# Reviewing a nanobody against a DUF3820 family protein

A glutamate stood out at this site, a negative charge on a helix beside a patch of leucine and isoleucine side chains. It belonged to the target, a DUF3820 family protein from Bacteroidota, and the binder was a nanobody (VHH). All structures and binding changes here came from computational predictions, and none was measured.

Target sequence: MNKEILIEIVQTKMPFGKYKGVTIADIPVHYLEWFKSKGFPQGKLGILLSTTLEIKSNGLEEIIYNLKKLYGNKD

Starting nanobody: QVQLVESGGGLVQAGGSLRLSCAASGYTGGITKMGWFRQAPGKEREGVAAMYIKFGFTLYADSVKGRFTISRDKGKNTVYLQMDSLKPEDTATYYCAAEERLSRTSSITHWGQGTQVTVSS

This is the structural model for those sequences.
């Protein structure tokens, strides 16, 4: 797993759609599942969304909590 | 059923190094996280280091950052704790732990028997 991808899920905001402006890591699992059924975007955004879904689907949200603590945006 | 066997503890002088091993056996397919806790006499058990197996994400207690490194043996269900620059305050019983995910909301923690680490001045 690329460490930079994990950091980016807590530092990147969704650029469009229902959750535009929401940090990728905060997007709810049901929306990510719906997005997967439609096909994730190509490129980095798709990687960030799919990684976030995998974390949440496995009940491992504590990874997101710790990433936010260590690398989260401070705005 | 998951079984955890720790090894590598012992007596070492301050500034020295030890490597702990934890071998997991039995059904390990549900293990999502492995790590190390420690407990000194008169103190509460505290987390030392953890690794999320699928993601390779590692966490360390502040007191051990830069001195301890958790790693995993490729192709085996064994995790290691490399302990460098040991201090007397690192003296404790060290426990391996493995988290087995049963569902998105349910998990079981498996514990090893513990291994003693003693750091003398």
């Amino acid at each position: 797993m690329n460490k930079e991808i994990l950091i980016e899920i807590v530092q990147t905001k969704m650029p469009f759609g229902k959750y535009k402006g929401v940090t990728i890591a905060d997007i709810p699992v049901h929306y990510l599942e719906w997005f997967k059924s439609k096909g994730f975007p190509q490129g980095k955004l798709g990687i960030l969304l799919s990684t976030t879904l995998e974390i949440k689907s496995n009940g491992l949200e504590e990874i997101i909590y710790n990433l936010k603590k260590l690398y989260g945006n401070k705005d | 059923q998951v079984q955890l066997v720790e090894s590598g503890g012992g007596l070492v002088q301050a500034g020295g190094s030890l490597r702990l091993s934890c071998a997991a056996s039995g059904y390990t397919g549900g293990i999502t996280k492995m790590g190390w806790f420690r407990q000194a006499p008169g103190k509460e058990r505290e987390g030392v280091a953890a690794m999320y197996i699928k993601f390779g994400f590692t966490l360390y207690a502040d007191s051990v950052k830069g001195r301890f490194t958790i790693s995993r043996d490729k192709g085996k269900n064994t995790v290691y704790l490399q302990m460098d620059s040991l201090k007397p305050e690192d003296t404790a019983t060290y426990y391996c732990a493995a988290e087995e995910r049963l569902s998105r909301t349910s998990s079981i923690t498996h514990w090893g028997q513990g291994t003693q680490v003693t750091v003398s001045s």

Residues are numbered sequentially along each chain, without an antibody numbering scheme. At the start, the binder's Lys33 formed a salt bridge with that glutamate, the target's Glu62. CDR2 lay against the neighbouring helices, while CDR3 reached the turn around the target's Asn58. Each round applied swaps to the current lead, the best design up to that point.

## Round 1: Y52F

The binder's Tyr52, in CDR2, hydrogen-bonded to the target's Glu62 and packed against both it and Ile63. Predicted affinity improved with Y52F, which became the current lead.

Phe52 kept the packing and added the target's Leu60. The hydroxyl may have been costly to bury in this partly hydrophobic spot, especially with the binder's Lys33 available to pair with the glutamate.

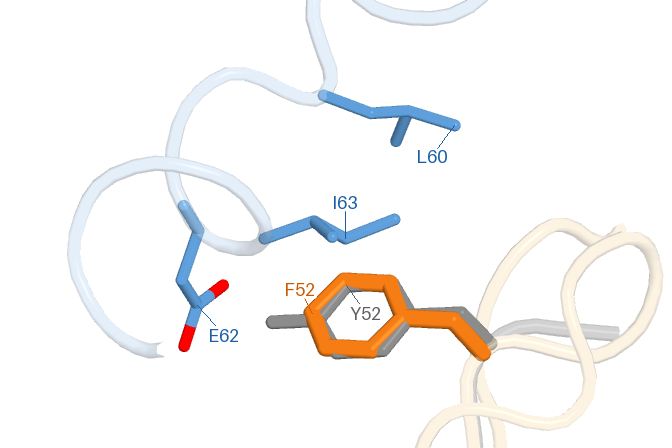
Y52F beside the target's Leu60, Glu62 and Ile63, with the old side chain gray, the new one orange and target residues blue. Each close-up shows one of several predicted models, with close polar atoms joined by dashes; the discussion ignores those that don't recur across predictions.

## Round 2: T32Y/F55W/R101H

The binder's Thr32, in CDR1, grazed the target's Leu60. Its Phe55, in CDR2, sat among the target's Met1, Leu6, Glu54, Ile55, Leu60 and Ile63, and its Arg101, in CDR3, hydrogen-bonded to the target backbone at Asn58 and Gly59. The takeaway was that predicted binding deteriorated sharply.

No reliable pose emerged, so the damage could not be traced to one swap.

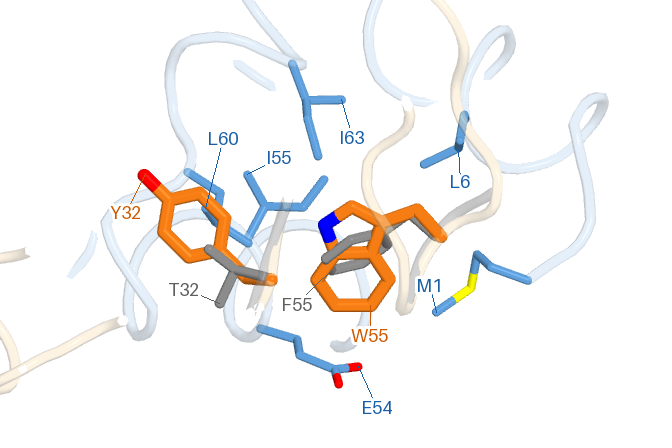
F55W and T32Y laid onto the earlier pose, near the target's Leu6, Glu54, Ile55, Leu60 and Ile63.

## Round 3: L59N/E99R/R104T

The binder's Leu59, in CDR2, rested on the target's Asn66, while Glu99 in CDR3 had no lasting partner. Its Arg104 engaged the target's Lys56 backbone, Ser57 and, through a salt bridge, Glu61. These swaps were predicted to be highly detrimental to binding.

The model could not place the variant confidently. Shortening the arginine may have cost useful polar contacts, but its share was not isolated.

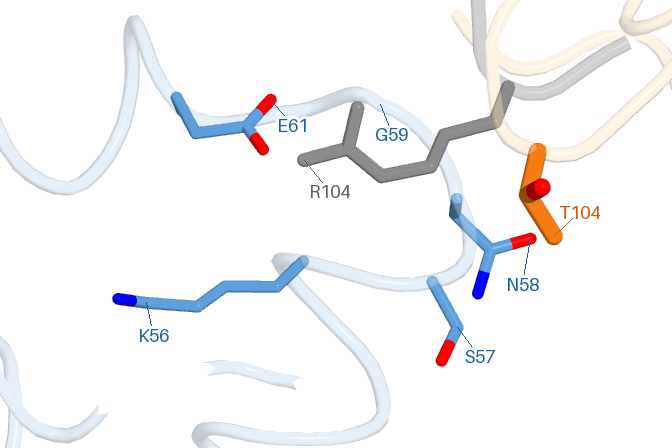
R104T near the target's Lys56, Ser57, Asn58, Gly59 and Glu61.

## Round 4: R101H

This swap altered only the binder's Arg101, which hydrogen-bonded to the target backbone at Asn58 and Gly59. The variant's predicted engagement with the target faded badly.

Its pose was uncertain. This lead apparently depended on the arginine's reach, and the swap could have been enough to explain round 2.

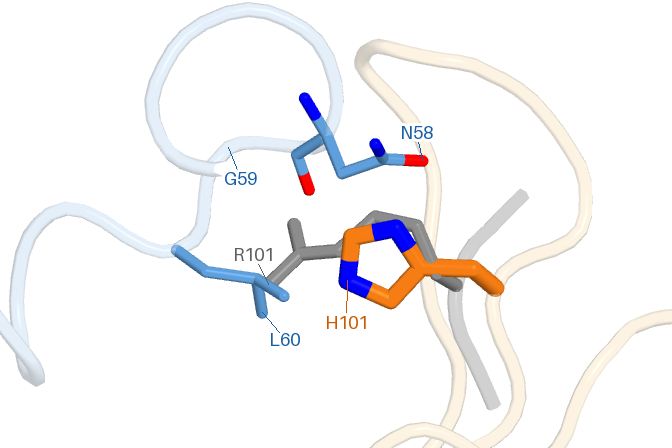
R101H laid onto the earlier pose, beside the target's Asn58, Gly59 and Leu60.

## Round 5: K54S/F55L/F57G

In CDR2, Lys54 formed a salt bridge with the target's Glu54, Phe55 occupied the hydrophobic patch, and Phe57 lay against the target's Leu6, Ile63, Asn66 and Leu67. Next to the current lead, the variant was predicted to bind far worse.

No dependable complex was found. Removing a charge and both rings together probably stripped too much from the loop.

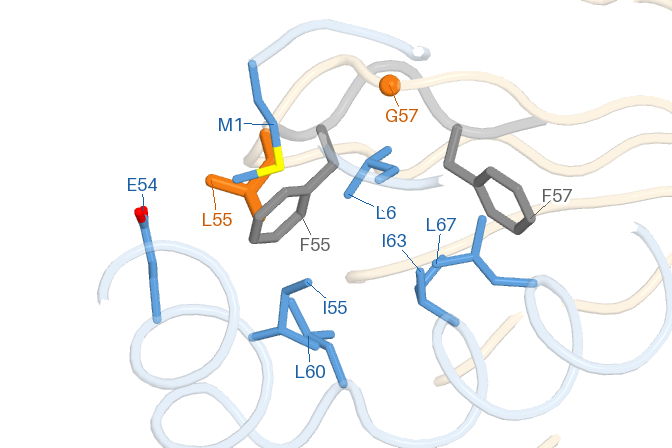
F55L and F57G among the target's Leu6, Ile55, Leu60, Ile63 and Leu67.

## Round 6: T32Y/M34R/F55W

The binder's Thr32 only brushed the target's Leu60, its Met34 had no stable target contact, and its Phe55 sat in the hydrophobic patch. Predicted affinity improved greatly, and this variant became the current lead.

Tyr32 hydrogen-bonded to the target's Glu54 and Asn58 and packed against Asn58 and Leu60. Trp55 reached the target's Thr51 while leaving Met1, and Arg34 found no steady partner. Elsewhere, the binder's Phe57 gained the target's Leu70, and its Arg101 traded the bond to Gly59 for packing on Leu60.

The larger rings plausibly filled the site better, though no single swap could take the credit. Both had appeared in round 2, with His101 and without Arg34.

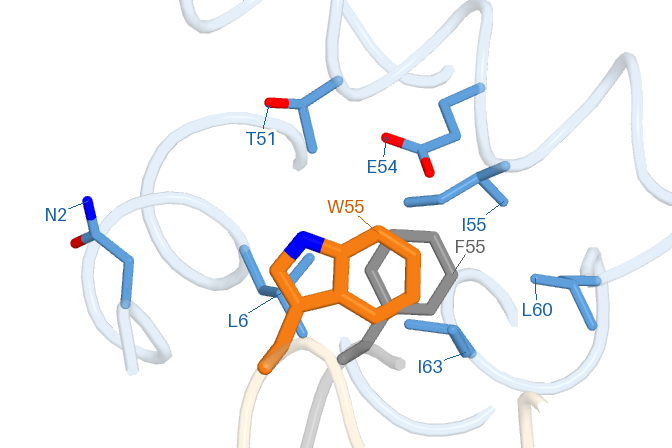
F55W among the target's Leu6, Thr51, Glu54, Ile55, Leu60 and Ile63.

## Round 7: Y32W/F52R/F57Y

The binder's Tyr32 bridged the target's Glu54 and Asn58, its Phe52 covered the target's Glu62 and Ile63, and its Phe57 spanned the surface from the target's Lys3 to Leu70. The upshot was that predicted binding deteriorated severely.

There was no trustworthy pose. Losing the tyrosine hydroxyl or bringing polar groups onto the hydrophobic surface could each have contributed.

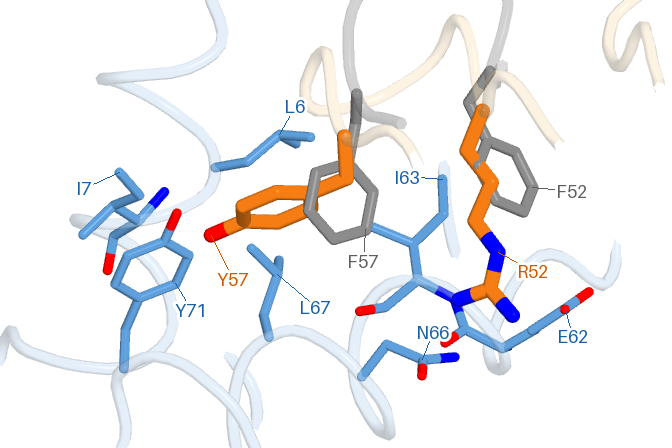
F57Y and F52R laid onto the earlier pose, near the target's Leu6, Glu62, Ile63, Asn66 and Leu67.

## Round 8: I108V

The binder's Ile108, in CDR3, had no steady contact with the target. I108V was predicted to be roughly neutral for binding, and was not carried forward.

Val108 also stayed off the target, which likely explained the tolerance. Elsewhere, the binder's Lys54 touched the target's Met1, and its Glu99 neared the like-charged Glu62.

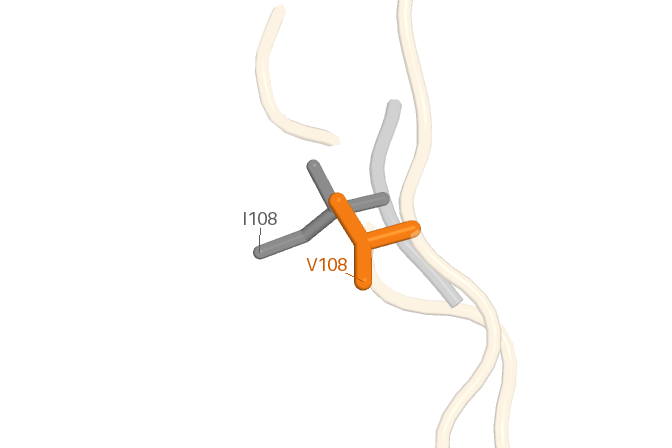
I108V, with no target residue close enough to be drawn.

## Round 9: G56E/R101H/S107A

The binder's Gly56 and Ser107 had no lasting target contacts. Its Arg101 hydrogen-bonded to the target's Asn58 backbone and packed on Gly59 and Leu60. Predicted engagement intensified, making this variant the current lead.

His101 kept the backbone bond and the Leu60 contact, while Glu56 and Ala107 stayed clear of the target. The binder's Trp55 regained the target's Met1, and its Glu99 sat near the target's Glu62. These contacts did not explain the gain.

The histidine that had failed earlier was now accommodated, perhaps because the interface had been reinforced in round 6, or because of the accompanying swaps.

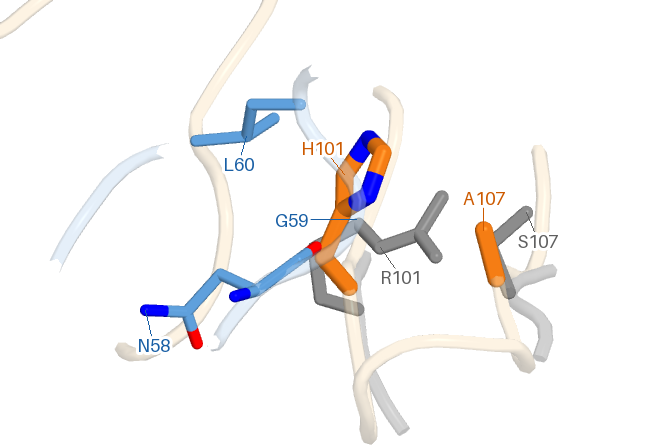
R101H and S107A, shown with the target's Asn58, Gly59 and Leu60.

## Round 10: L59S/H101Q/S103D

The binder's Leu59 touched the target's Asn66, its His101 held the Asn58 backbone, and its Ser103 skimmed the target from Ser57 to Gly59. Compared with the current lead, the variant was expected to bind much worse.

Its placement was unresolved. An aspartate near backbone carbonyls may have been unfavorable, as may the lost packing at the other positions.

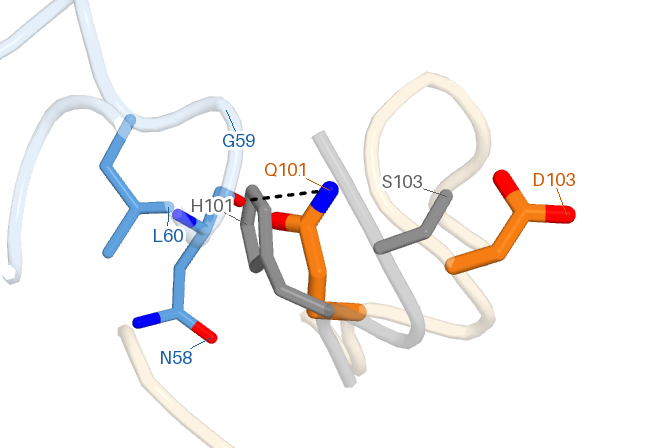
H101Q and S103D beside the target's Asn58, Gly59 and Leu60.

## Round 11: F52Y/F57Y/H101F

The binder's Phe52 packed on the target's Glu62 and Ile63, its Phe57 reached from Lys3 to Leu70, and its His101 bonded to the Asn58 backbone. Predicted affinity diminished steeply.

Tyr52 recovered the hydrogen bond to the target's Glu62, but Tyr57 kept only the target's Leu6 and Leu67. Phe101 packed on the target's Asn58 and Leu60 without a hydrogen bond. The restored bond apparently could not offset these losses.

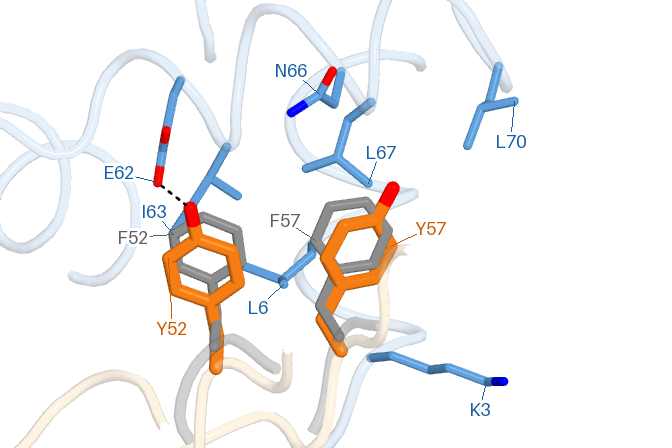
F57Y and F52Y near the target's Leu6, Glu62, Ile63, Leu67 and Leu70.

## Round 12: K54I/F57W/L59V

The binder's Lys54 paired with the target's Glu54, its Phe57 covered the surface around Ile63 and Leu67, and its Leu59 met Asn66. The verdict was that predicted binding deteriorated heavily.

No convincing pose resulted. Isoleucine could not form the salt bridge, and tryptophan may have been too bulky at binder position 57.

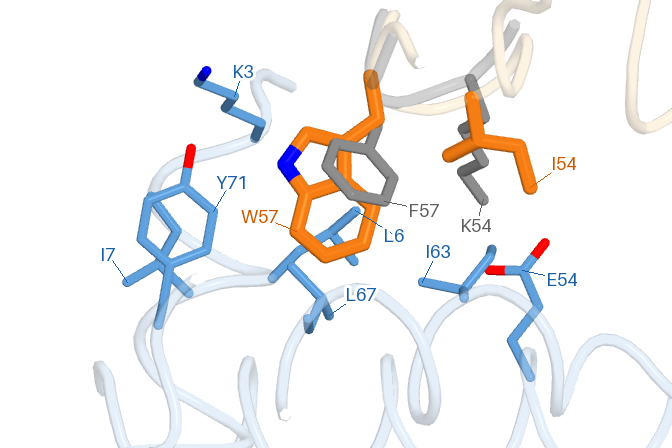
F57W and K54I laid onto the earlier pose, near the target's Leu6, Glu54, Ile63 and Leu67.

## Round 13: Y32L/F57E/R104H

The binder's Tyr32 bonded to the target's Glu54 and Asn58, its Phe57 lay on mostly hydrophobic surface, and its Arg104 now touched only the target's Ser57. Applied to this binder, the swaps were predicted to be strongly detrimental.

The binding geometry could not be settled. Placing a carboxylate among leucines and losing the tyrosine's hydrogen bonds were both plausible causes.

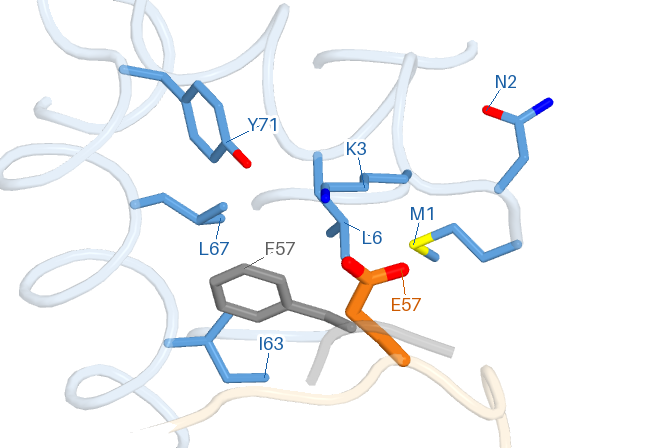
F57E near the target's Lys3, Leu6, Ile63 and Leu67.

## Round 14: Y32H

The binder's Tyr32 hydrogen-bonded to the target's Glu54 and Asn58 and packed against both, as well as Leu60. With Y32H, predicted engagement faded dramatically.

His32 still packed on the target's Asn58 and Leu60 but made neither hydrogen bond. The binder's Trp55 also lost a backbone bond to the target's Lys3, and its Phe57 lost contact with that lysine. This single swap suggested that tyrosine's length and hydroxyl helped seat the wider interface.

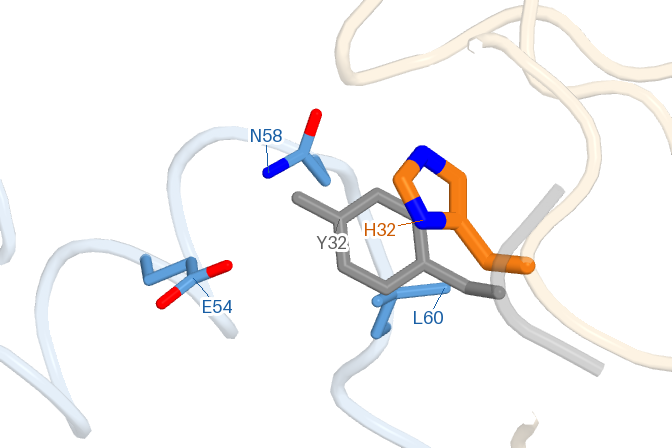
Y32H beside the target's Glu54, Asn58 and Leu60.

## Round 15: F52Y/W55F/H101R

These swaps restored starting residues. The binder's Phe52 had covered the target's Glu62 and Ile63, its Trp55 had filled the hydrophobic patch, and its His101 had held the Asn58 backbone. Against the current lead, the variant was predicted to bind far worse.

Tyr52 bonded to the target's Glu62 again, but Phe55 lost the target's Met1, Thr51 and Lys3 backbone, and Arg101 only grazed the turn. The binder's unchanged Tyr32 lost its hydrogen bonds too, suggesting that it depended on its neighbours for positioning.

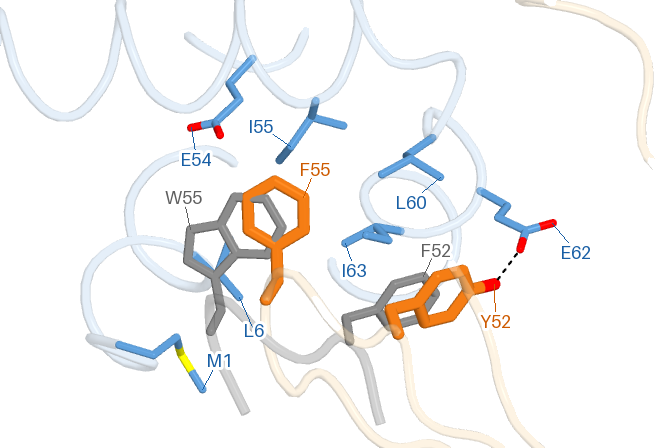
W55F and F52Y near the target's Leu6, Ile55, Leu60, Glu62 and Ile63.

## Round 16: R104K

The binder's Arg104 rested against the target's Ser57. Predicted affinity was about the same with R104K, and the current lead stayed in place.

Lys104 kept that contact, so either long, positive side chain seemed adequate.

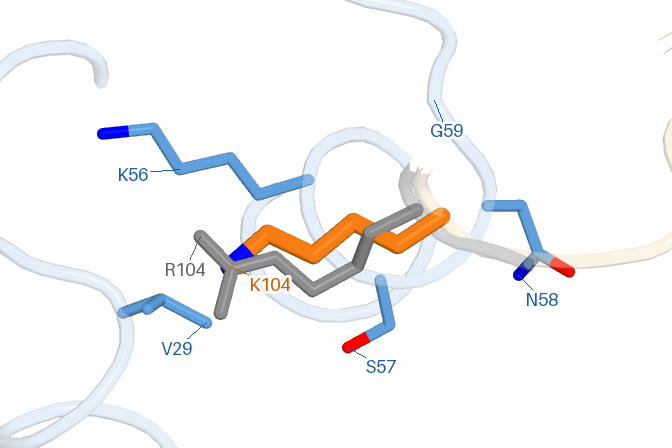
R104K near the target's Lys56, Ser57, Asn58 and Gly59.

## The final design

The best design was the round 9 variant, carrying T32Y/M34R/Y52F/F55W/G56E/R101H/S107A. It was predicted to bind far better than the start, with a confidently modelled interface.

Final nanobody: QVQLVESGGGLVQAGGSLRLSCAASGYTGGIYKRGWFRQAPGKEREGVAAMFIKWEFTLYADSVKGRFTISRDKGKNTVYLQMDSLKPEDTATYYCAAEEHLSRTSAITHWGQGTQVTVSS

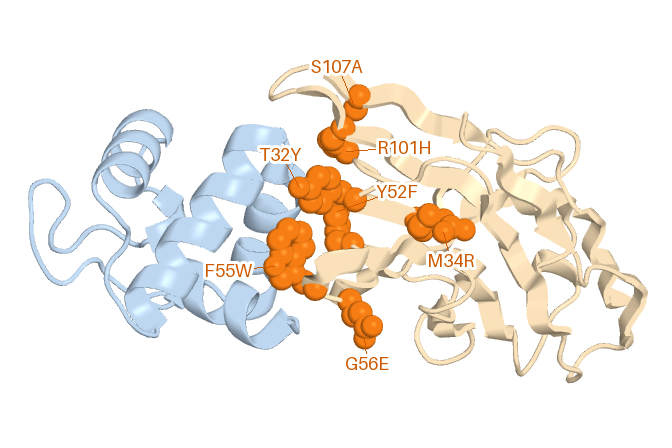
The final complex, with the target pale blue, the binder pale orange and side chains that differ from the start as orange spheres.

## What the predictions favored

The predictions favored aromatic coverage of the target's Leu6, Ile55, Leu60, Ile63 and Leu67, supplied by the binder's Phe52, Trp55 and Phe57. At the edge, they favored Tyr32 bonding to the target's Glu54 and Asn58. Single swaps supported Tyr32 and Phe52, while the case for Trp55 and Phe57 rested on combined swaps.

Every lead kept the binder's Lys33 and Lys54, which in the final model paired with the target's Glu62 and Glu54, though neither was tested alone. Binder position 101 appeared to need a hydrogen-bond donor for the target's Asn58 backbone, with histidine succeeding only in the later background. Binder positions 104 and 108 tolerated conservative swaps.

The changes to avoid were replacing the binder's Tyr32, restoring the hydroxyl at its position 52 and, less certainly, shrinking Trp55 or replacing Phe57, Lys54 or Leu59.